Redesigning a nanobody against a glutaredoxin domain-containing protein, change by change

The target is a glutaredoxin domain-containing protein from Chloroflexota, and the binder is a nanobody; residues in both are numbered sequentially along the chains shown here.

Target sequence: MPNTEQPPADGVAIVYTHPTCGYCVLLKEDLSKDQIEYREIDVSKEPEKWSEVERLSGGDKITPVMVTATGEVEIGYKGIGCNYG

Starting nanobody sequence: QVKLQESGGGLVQPGGSLRLSCASSVPVSSIDFIGWYRQAPGKQRELVAGIFSYGSTYYADSVKGRFTISRDDAKNTVFLQMNSLTTEDTAVYYCNALYQDDDGLAEYWGQGTQVTVSS

The two are predicted to dock like this:
Amino acid sequence: MPNTEQPPADGVAIVYTHPTCGYCVLLKEDLSKDQIEYREIDVSKEPEKWSEVERLSGGDKITPVMVTATGEVEIGYKGIGCNYG
Amino acid sequence: QVKLQESGGGLVQPGGSLRLSCASSVPVSSIDFIGWYRQAPGKQRELVAGIFSYGSTYYADSVKGRFTISRDDAKNTVFLQMNSLTTEDTAVYYCNALYQDDDGLAEYWGQGTQVTVSS
């Protein structure tokens, strides 16, 4: 089953990131090149948001994690992310 | 399998410069992203600079304007020129490659090179 979540209320993708993670840079570059609007949540600045990341990822402190505009959850960049746990 | 070998680390005084090299076993032009990470004792490894296969570069705010990443396709090497060094730059620096092969995107690391900035 694909990972799904309630779509963001404003229809804008949400990306959970950490500034030390190169995969977050790659994901954001891809989204920008594809002109996909997103809201970034930097978990190093909002550490309480790790609980959301863990919920979405099935228990991992991993970045990036994206909730797409349609509610699909994408863990990592093409399946690869940075673990902080 | 991508193998990466860093070199160029050492001891330098504040205000000084070092140039790190990362030699690759595959053409650097074929690697999707090459990054330099650093890890100081007791801290998490952080990305400080990177270069995409299409030539765009990334720099962390803490090094912007002082560090320059470049790629030499003929030498199969990526360089990190580090200028105006401070003690806060003391760390082990790791080269990292994200390489797309037949099985998907894979991550490779070098063994690291120590940079110590001390008076």

Every structure described here, and every statement about better or worse binding, is a computed prediction and not a laboratory measurement.

The first variant carried L98H and E107K, both in CDR3, and was predicted to bind far worse than the starting design. In the starting design, the binder's Leu98 packed against Tyr23 and Leu26 of the target, while its Glu107 hydrogen-bonded to Tyr23 and also packed on it. With histidine and lysine there, the model could not place the binder reliably, so the new contacts are unknown. Histidine is more polar than leucine and probably suits the greasy side of Leu26 less well, but the two changes came together and neither can be blamed alone. The starting design remained the working design.

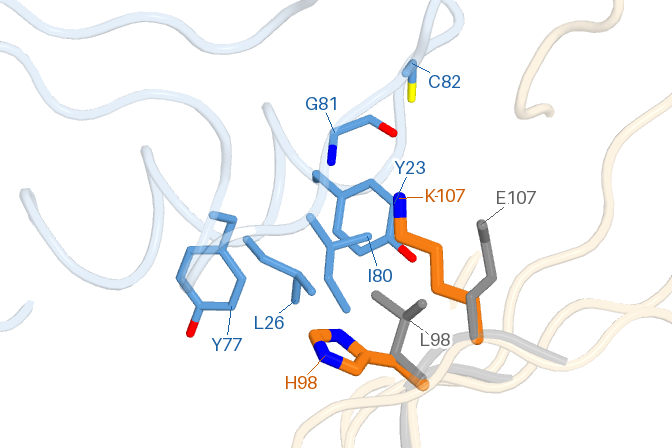
Close-up of L98H and E107K laid onto the earlier design's pose, with the old side chains gray, the new ones orange, and the target's Tyr23, Leu26, Tyr77, Ile80, Gly81 and Cys82 blue. Only one of the repeated predictions is pictured each time, with dashes for its possible hydrogen bonds; a bond that most other predictions lack is treated as absent in the text.

Next came Y54M in CDR2 together with L98F in CDR3. This variant ranked far worse than the working design. Tyr54 had made only marginal contact with the target's Glu29 and Lys33, whereas Leu98 was packed on Tyr23 and Leu26. No dependable placement came out for the pair. Phenylalanine is as greasy as leucine but bulkier, so a poor fit at position 98 is one possible reason; the methionine may also have contributed. The working design was unchanged.

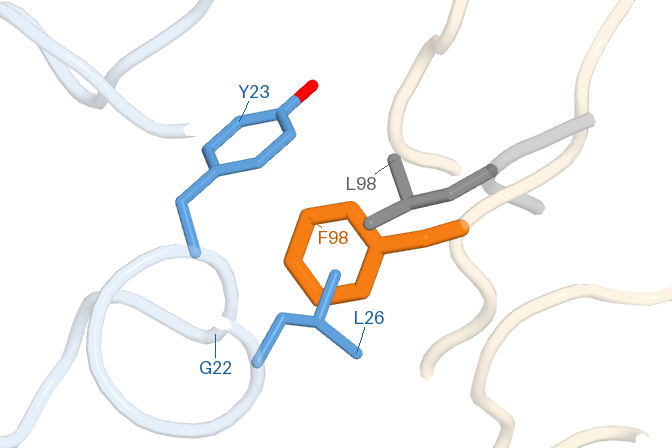
Close-up of L98F, with the target's Gly22, Tyr23 and Leu26 drawn.

The single change L98E put a negative charge at that same CDR3 position, and predicted affinity was far lower. Here nothing else was altered, so the loss belongs to this substitution. Leucine had been resting on Tyr23 and Leu26, and the glutamate version gave no reliable pose to compare with it. The likely reason is that a charged side chain pays a price for being buried against a greasy residue such as Leu26. The starting design was kept.

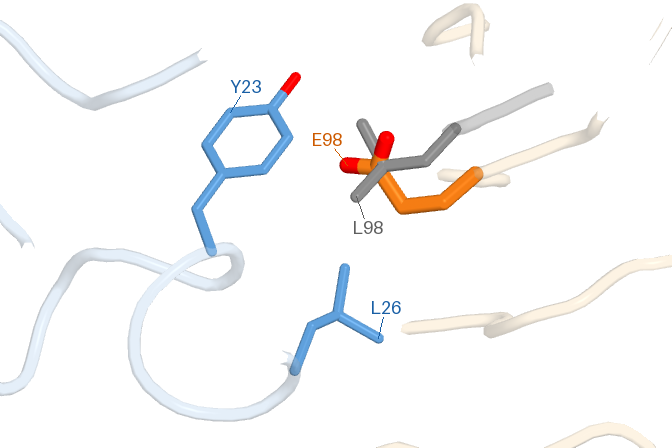
Close-up of L98E, showing the target's Tyr23 and Leu26.

F52Y changed one CDR2 residue, and the variant underperformed the working design in silico, by a plain margin and not a dramatic one. The binder's Phe52 had packed on Val25, Leu26 and Glu29, all on a helix of the target. Tyrosine keeps the aromatic ring and adds a polar hydroxyl, which may sit poorly beside Val25 and Leu26. That remains a guess, since the model did not settle on a trustworthy position for the tyrosine version. The starting design still stood.

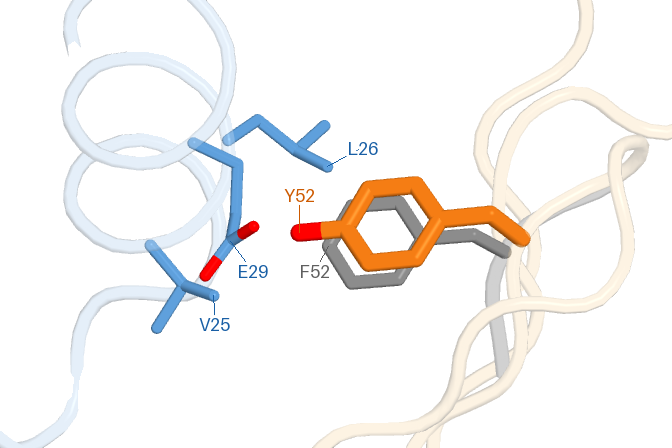
Close-up of F52Y, with the target's Val25, Leu26 and Glu29 drawn.

Two CDR2 changes followed together, F52L and Y54S, and this variant was predicted to bind far better than the starting design. Leu52 still packed on Leu26 and Glu29, though no longer on Val25. Ser54 formed a hydrogen bond with Glu29, where Tyr54 had scarcely made contact. Elsewhere in the binder, Phe33 gained packing on Gly22 and Val25, and the side chain of Tyr37 hydrogen-bonded to the backbone of Thr20. A plausible reading is that smaller side chains in CDR2 let the nanobody settle more closely, but the two changes cannot be separated. The design with Leu52 and Ser54 became the working design.

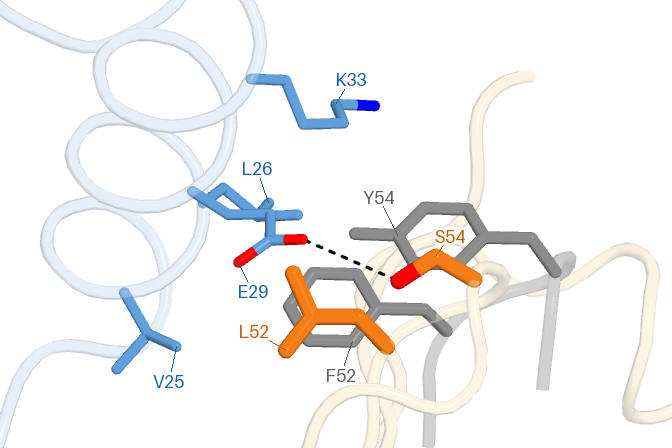
Close-up of F52L and Y54S, with the target's Val25, Leu26, Glu29 and Lys33 drawn.

Built on that design, the next variant combined Y58F in CDR2 with Q100R and L105A in CDR3, and it was predicted to bind far worse. Arg100 did find partners, forming a salt bridge with the target's Asp30 and packing on Tyr77, where Gln100 had only grazed Lys78. Against that, Phe58 lost the packing on Val25 that Tyr58 had provided, and Ala105 kept Tyr77 but lost Tyr23. Hydrogen bonds from Tyr37 to the backbone of Thr20 and from Ser56 to Glu29 also disappeared. Alanine's small size offers a likely reason for the lost packing at 105, though the three changes share the result. None was carried forward.

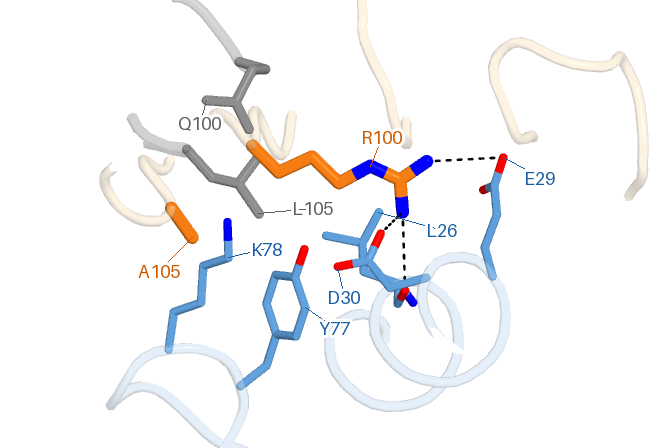
Close-up of Q100R and L105A, with the old binder laid onto the new pose and the target's Leu26, Glu29, Asp30, Tyr77 and Lys78 drawn.

F33Y in CDR1 and L105I in CDR3 were then combined, and the variant ranked far worse than the working design. Phe33 had been packed on Gly22, Val25 and Leu26, and Leu105 on Tyr23 and Tyr77. The model offered no convincing placement for the pair, so it is unclear which contacts survived. The hydroxyl that tyrosine adds may be unwelcome among Val25 and Leu26, but the isoleucine at 105 was not tested separately. The working design stayed as it was.

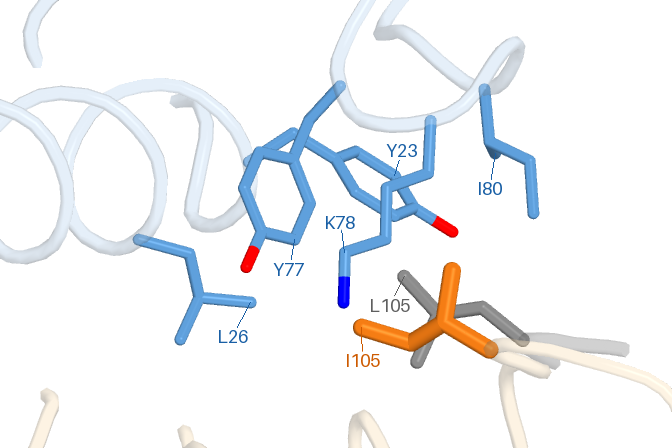
Close-up of L105I, with the target's Tyr23, Leu26, Tyr77, Lys78 and Ile80 drawn.

F33Y appeared again, this time with L98K in CDR3, and binding was predicted to be much weaker. Both positions had been packed on the same part of the target: Phe33 on Gly22, Val25 and Leu26, and Leu98 on Gly22, Tyr23 and Leu26. Once more no reliable pose emerged. Lysine brings a positive charge to a largely greasy contact, which probably hurts, although the tyrosine may share the responsibility. Phe33 and Leu98 were retained.

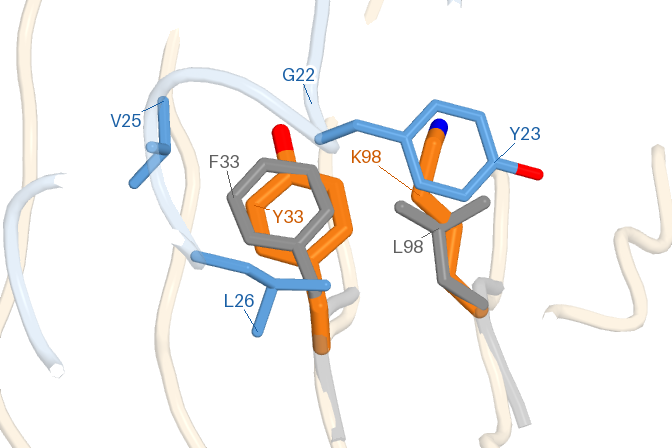
Close-up of F33Y and L98K laid onto the earlier design's pose, with the target's Gly22, Tyr23, Val25 and Leu26 drawn.

In CDR2, S54E was paired with Y58F, and the variant fell far below the working design in silico. Phe58 still packed on Val25, just as Tyr58 had. At position 54, the serine's hydrogen bond to Glu29 was replaced by a glutamate close to that same negatively charged residue, and the hydrogen bond from the binder's Ser56 to Glu29 was lost too. Repulsion between like charges is the most likely reason, though the phenylalanine cannot be fully cleared. The serine and tyrosine stayed in place.

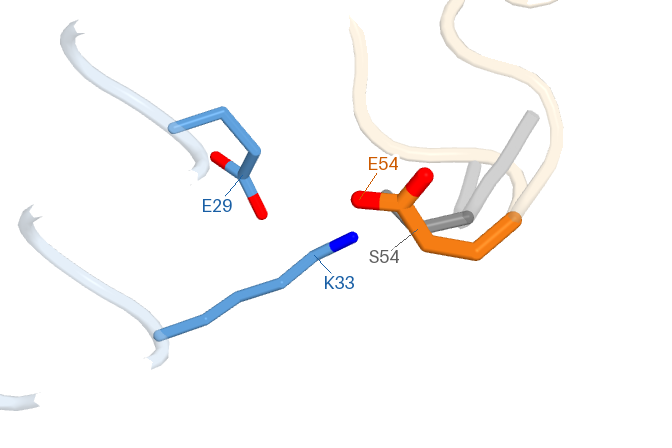
Close-up of S54E, with the target's Glu29 and Lys33 drawn.

L98W and L105V altered two CDR3 residues at once, and predicted affinity dropped steeply. Before the change, Leu98 packed on Gly22, Tyr23 and Leu26, and Leu105 on Tyr23 and Tyr77. The altered loop could not be positioned with any confidence. Tryptophan is much larger than leucine and may not fit at 98, while valine is smaller and may fill less space at 105; the pairing does not show which mattered. Both leucines were kept.

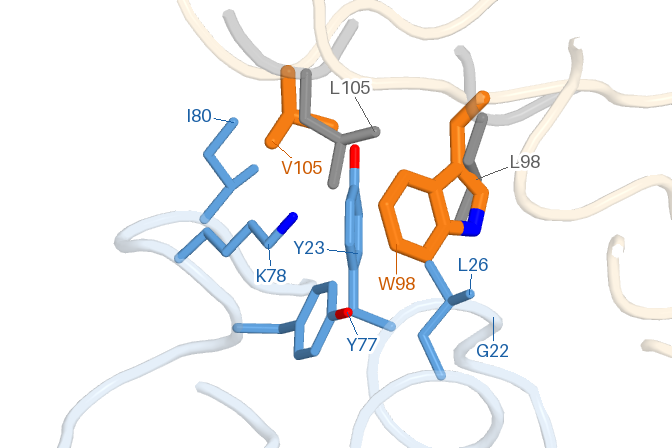
Close-up of L98W and L105V laid onto the earlier design's pose, with the target's Gly22, Tyr23, Leu26, Tyr77, Lys78 and Ile80 drawn.

E107Y, a single change near the end of CDR3, was predicted to weaken binding severely. Glu107 had hydrogen-bonded to the target's Tyr23. Tyrosine can also form hydrogen bonds, but it is bulkier and carries no charge, and either difference might matter here. Without a dependable pose for the variant, the contacts cannot decide between them. The glutamate remained in the working design.

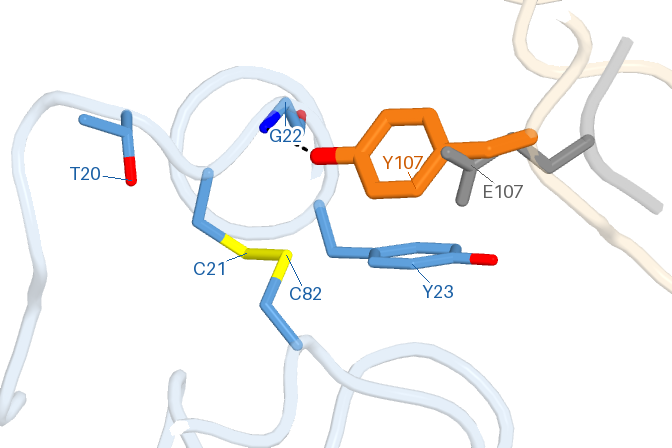
Close-up of E107Y, with the target's Thr20, Cys21, Gly22, Tyr23 and Cys82 drawn.

Q100E, another single CDR3 change, was predicted to bind better than the working design. Gln100 had been only at the edge of contact with the target's Lys78; Glu100 formed a salt bridge with it. The neighboring loop residue Leu105 also gained packing on Ile80. Opposite charges attract, so pairing glutamate with lysine is the natural explanation for the gain. Glu100 was carried forward into the new working design.

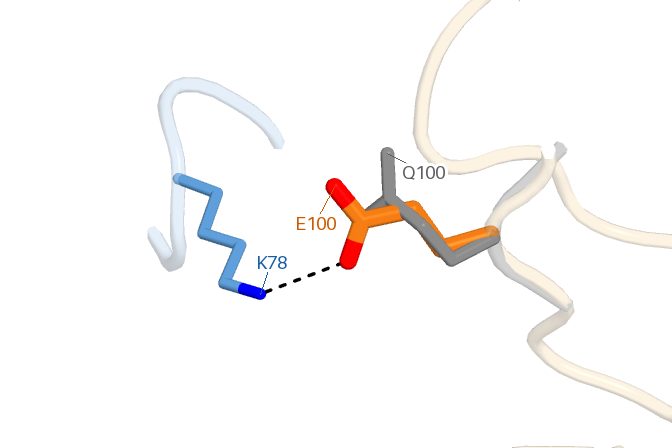
Close-up of Q100E, with the target's Lys78 drawn.

L52R placed a positive charge in CDR2, and the variant ranked worse than the working design. Leu52 had been packed on Val25, Leu26 and Glu29. Arg52 kept Leu26 and formed salt bridges with Glu29 and Asp30, but the whole pose shifted. Phe33 lost its packing on Gly22 and Val25, and Tyr37 its hydrogen bond to the backbone of Thr20. New contacts appeared from the framework, including Gln44 on Tyr84 and Glu46 on Thr20, as well as a backbone-to-backbone hydrogen bond between Leu47 and Thr20. The larger, charged arginine probably gained its salt bridges at the expense of that earlier packing. Leu52 was kept.

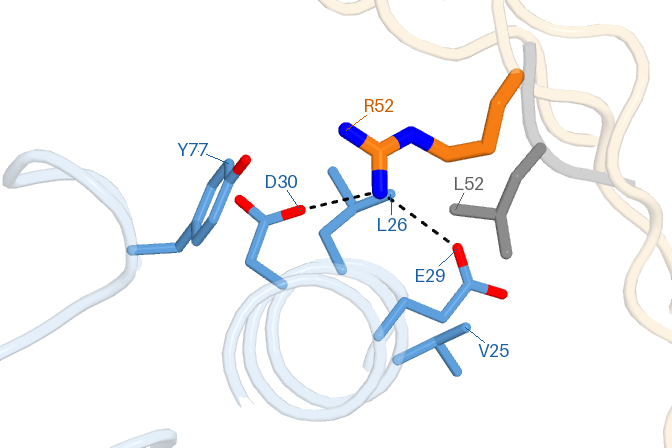
Close-up of L52R, with the target's Val25, Leu26, Glu29, Asp30 and Tyr77 drawn.

S29Y, in CDR1, left predicted binding about the same. Neither the serine nor the tyrosine made a lasting contact with the target, so the flat result is what one would expect from a residue outside the interface. The change was not adopted.

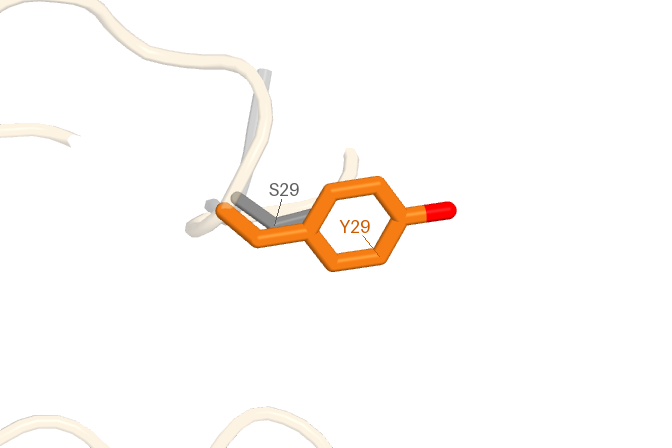
Close-up of S29Y, where no target residue is close enough to be drawn.

D102Y, in CDR3, was likewise predicted to make no real difference. Aspartate and tyrosine alike lacked a steady contact with the target, even though this residue belongs to the same loop as Leu98, Glu100 and Leu105. Swapping a charged side chain for a large aromatic one probably matters little where nothing of the target is nearby. Asp102 stayed in the working design.

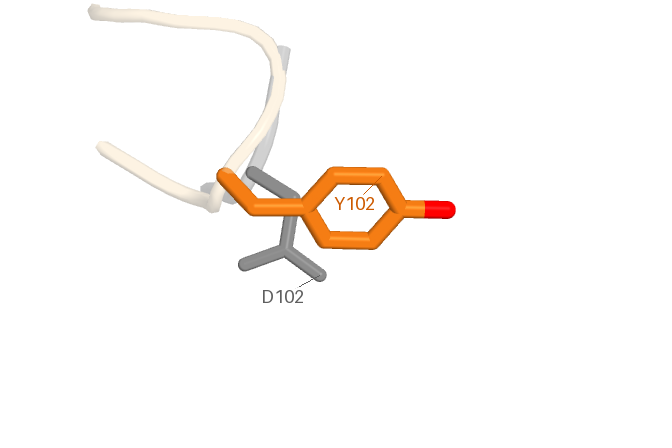
Close-up of D102Y, where no target residue is close enough to be drawn.

F33I, S54G and L98V were made together, one in each CDR, and the variant was predicted to bind far worse. Ile33 and Val98 each kept packing on Leu26 but lost Gly22; Ile33 also held Val25, and Val98 held Tyr23. Gly54 gave up what little contact Ser54 had with Glu29. Tyr37 lost its hydrogen bond to the backbone of Thr20, Leu52 its packing on Val25, and Leu105 its packing on Tyr23, while Leu105 gained Lys78 and Glu107 packed on Tyr23. Smaller side chains probably filled the contact less completely, but the blame cannot be divided among the three. The working design did not change.

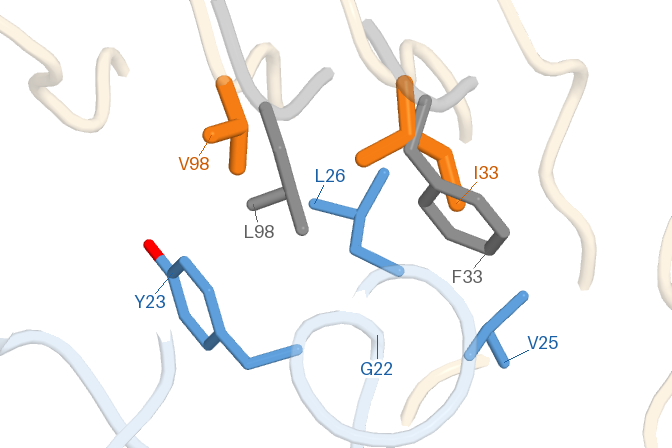
Close-up of F33I and L98V, with the target's Gly22, Tyr23, Val25 and Leu26 drawn.

Y58L in CDR2 was combined with L98I and D102Y in CDR3, and this variant outperformed the working design in silico. Leu58 packed on Val25 as Tyr58 had, and Ile98 kept all of Leu98's partners: Gly22, Tyr23 and Leu26. Tyr102 again had no steady contact. Around them, Tyr37 gained packing on Thr20 and Glu107 on Tyr23, while Leu47 lost Thr20 and Leu52 lost Leu26. The contacts do not clearly explain the gain; at most, they show that both new aliphatic side chains suit their greasy surroundings. All three changes went into the new working design, with no way to tell which of them helped.

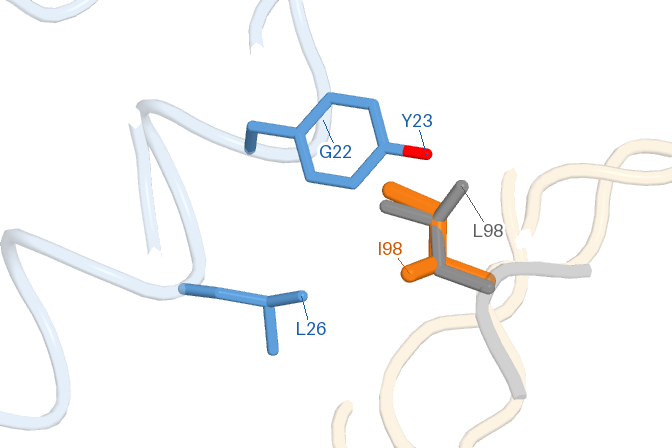
Close-up of L98I, with the target's Gly22, Tyr23 and Leu26 drawn.

F33Y, I98V and E107Q were then introduced together, and predicted affinity was far lower. Tyr33 and Val98 kept the packing partners of the residues they replaced. Gln107 still packed on Tyr23 and added hydrogen bonds, one from its side chain to the backbone of Gly22 and one from its own backbone to Tyr23. The losses lay elsewhere: Tyr37 no longer hydrogen-bonded to the backbone of Thr20, Leu58 came away from Val25, and Leu105 from Ile80. These may account for part of the drop, but the contacts do not explain its size or single out one change. Phe33, Ile98 and Glu107 were retained.

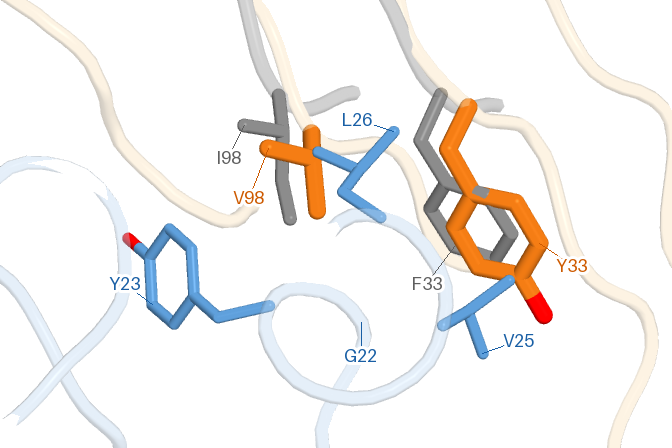
Close-up of F33Y and I98V, with the target's Gly22, Tyr23, Val25 and Leu26 drawn.

L58A shortened a single CDR2 side chain, and the variant was predicted to bind worse. Leu58 had packed on Val25; Ala58 reached nothing on the target steadily. Glu107 also lost its packing on Tyr23. Some contacts were gained, with Leu47 packing on Thr20, Leu52 on Leu26, and Ser54 hydrogen-bonding to Glu29, yet they did not make up the difference. Alanine is probably too small to fill the space beside Val25. Leu58 was kept.

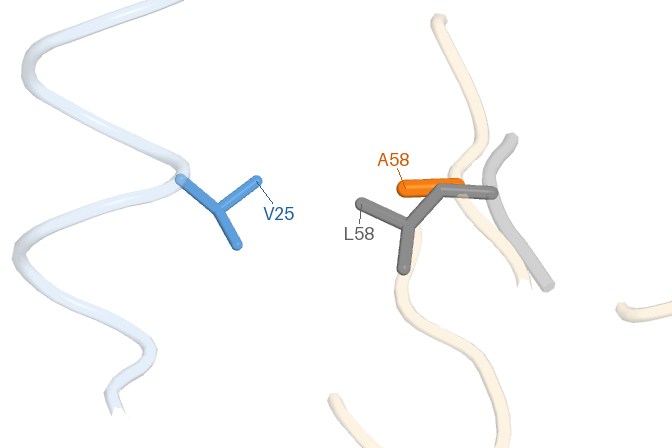
Close-up of L58A, with the target's Val25 drawn.

The best design overall was therefore the one carrying F52L, Y54S, Y58L, L98I, Q100E and D102Y, and it was predicted to bind far better than the starting nanobody.

Best design sequence: QVKLQESGGGLVQPGGSLRLSCASSVPVSSIDFIGWYRQAPGKQRELVAGILSSGSTLYADSVKGRFTISRDDAKNTVFLQMNSLTTEDTAVYYCNAIYEDYDGLAEYWGQGTQVTVSS

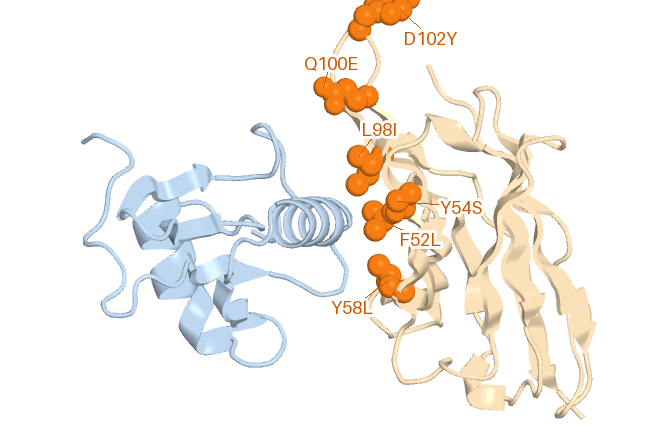
The whole final complex, with the target pale blue, the binder pale orange, and the side chains that differ from the start shown as orange spheres.

What the predictions favor for this target is a greasy center with well-placed polar contacts around it. The center is the helix residues Gly22, Tyr23, Val25 and Leu26, met by the binder's positions 33, 52, 58 and 98. At 98, leucine and isoleucine were the residues in the successful designs; glutamate alone was very costly, and variants with histidine, lysine, phenylalanine, tryptophan or valine all did poorly, though always alongside other changes. At 52, leucine is favored, while tyrosine and arginine each ranked worse alone. Position 58 needs enough bulk to reach Val25: leucine served, and trimming it to alanine hurt. Phenylalanine is the safe choice at 33, since every variant that replaced it fell far behind, but none tested that position by itself.

Around this center, charge should complement the target. Glutamate at 100 suits Lys78, and this is the clearest single gain. Near Glu29, a small polar serine at 54 fits the better designs, and a glutamate there is best avoided, although that evidence came with a second change. Arg52 is a reminder that new salt bridges need not repay a disturbed pose. Glutamate at 107, beside Tyr23, is worth keeping: tyrosine alone was very damaging, while lysine and glutamine failed only in company. Leucine at 105 packs against Tyr23, Tyr77, Lys78 and Ile80 in the best design, and variants with alanine, isoleucine or valine there all fared badly, again with other changes present. Positions 29 and 102 make no steady contact, and tyrosine at either one, tested alone, changed little, so they are poor places to look for affinity.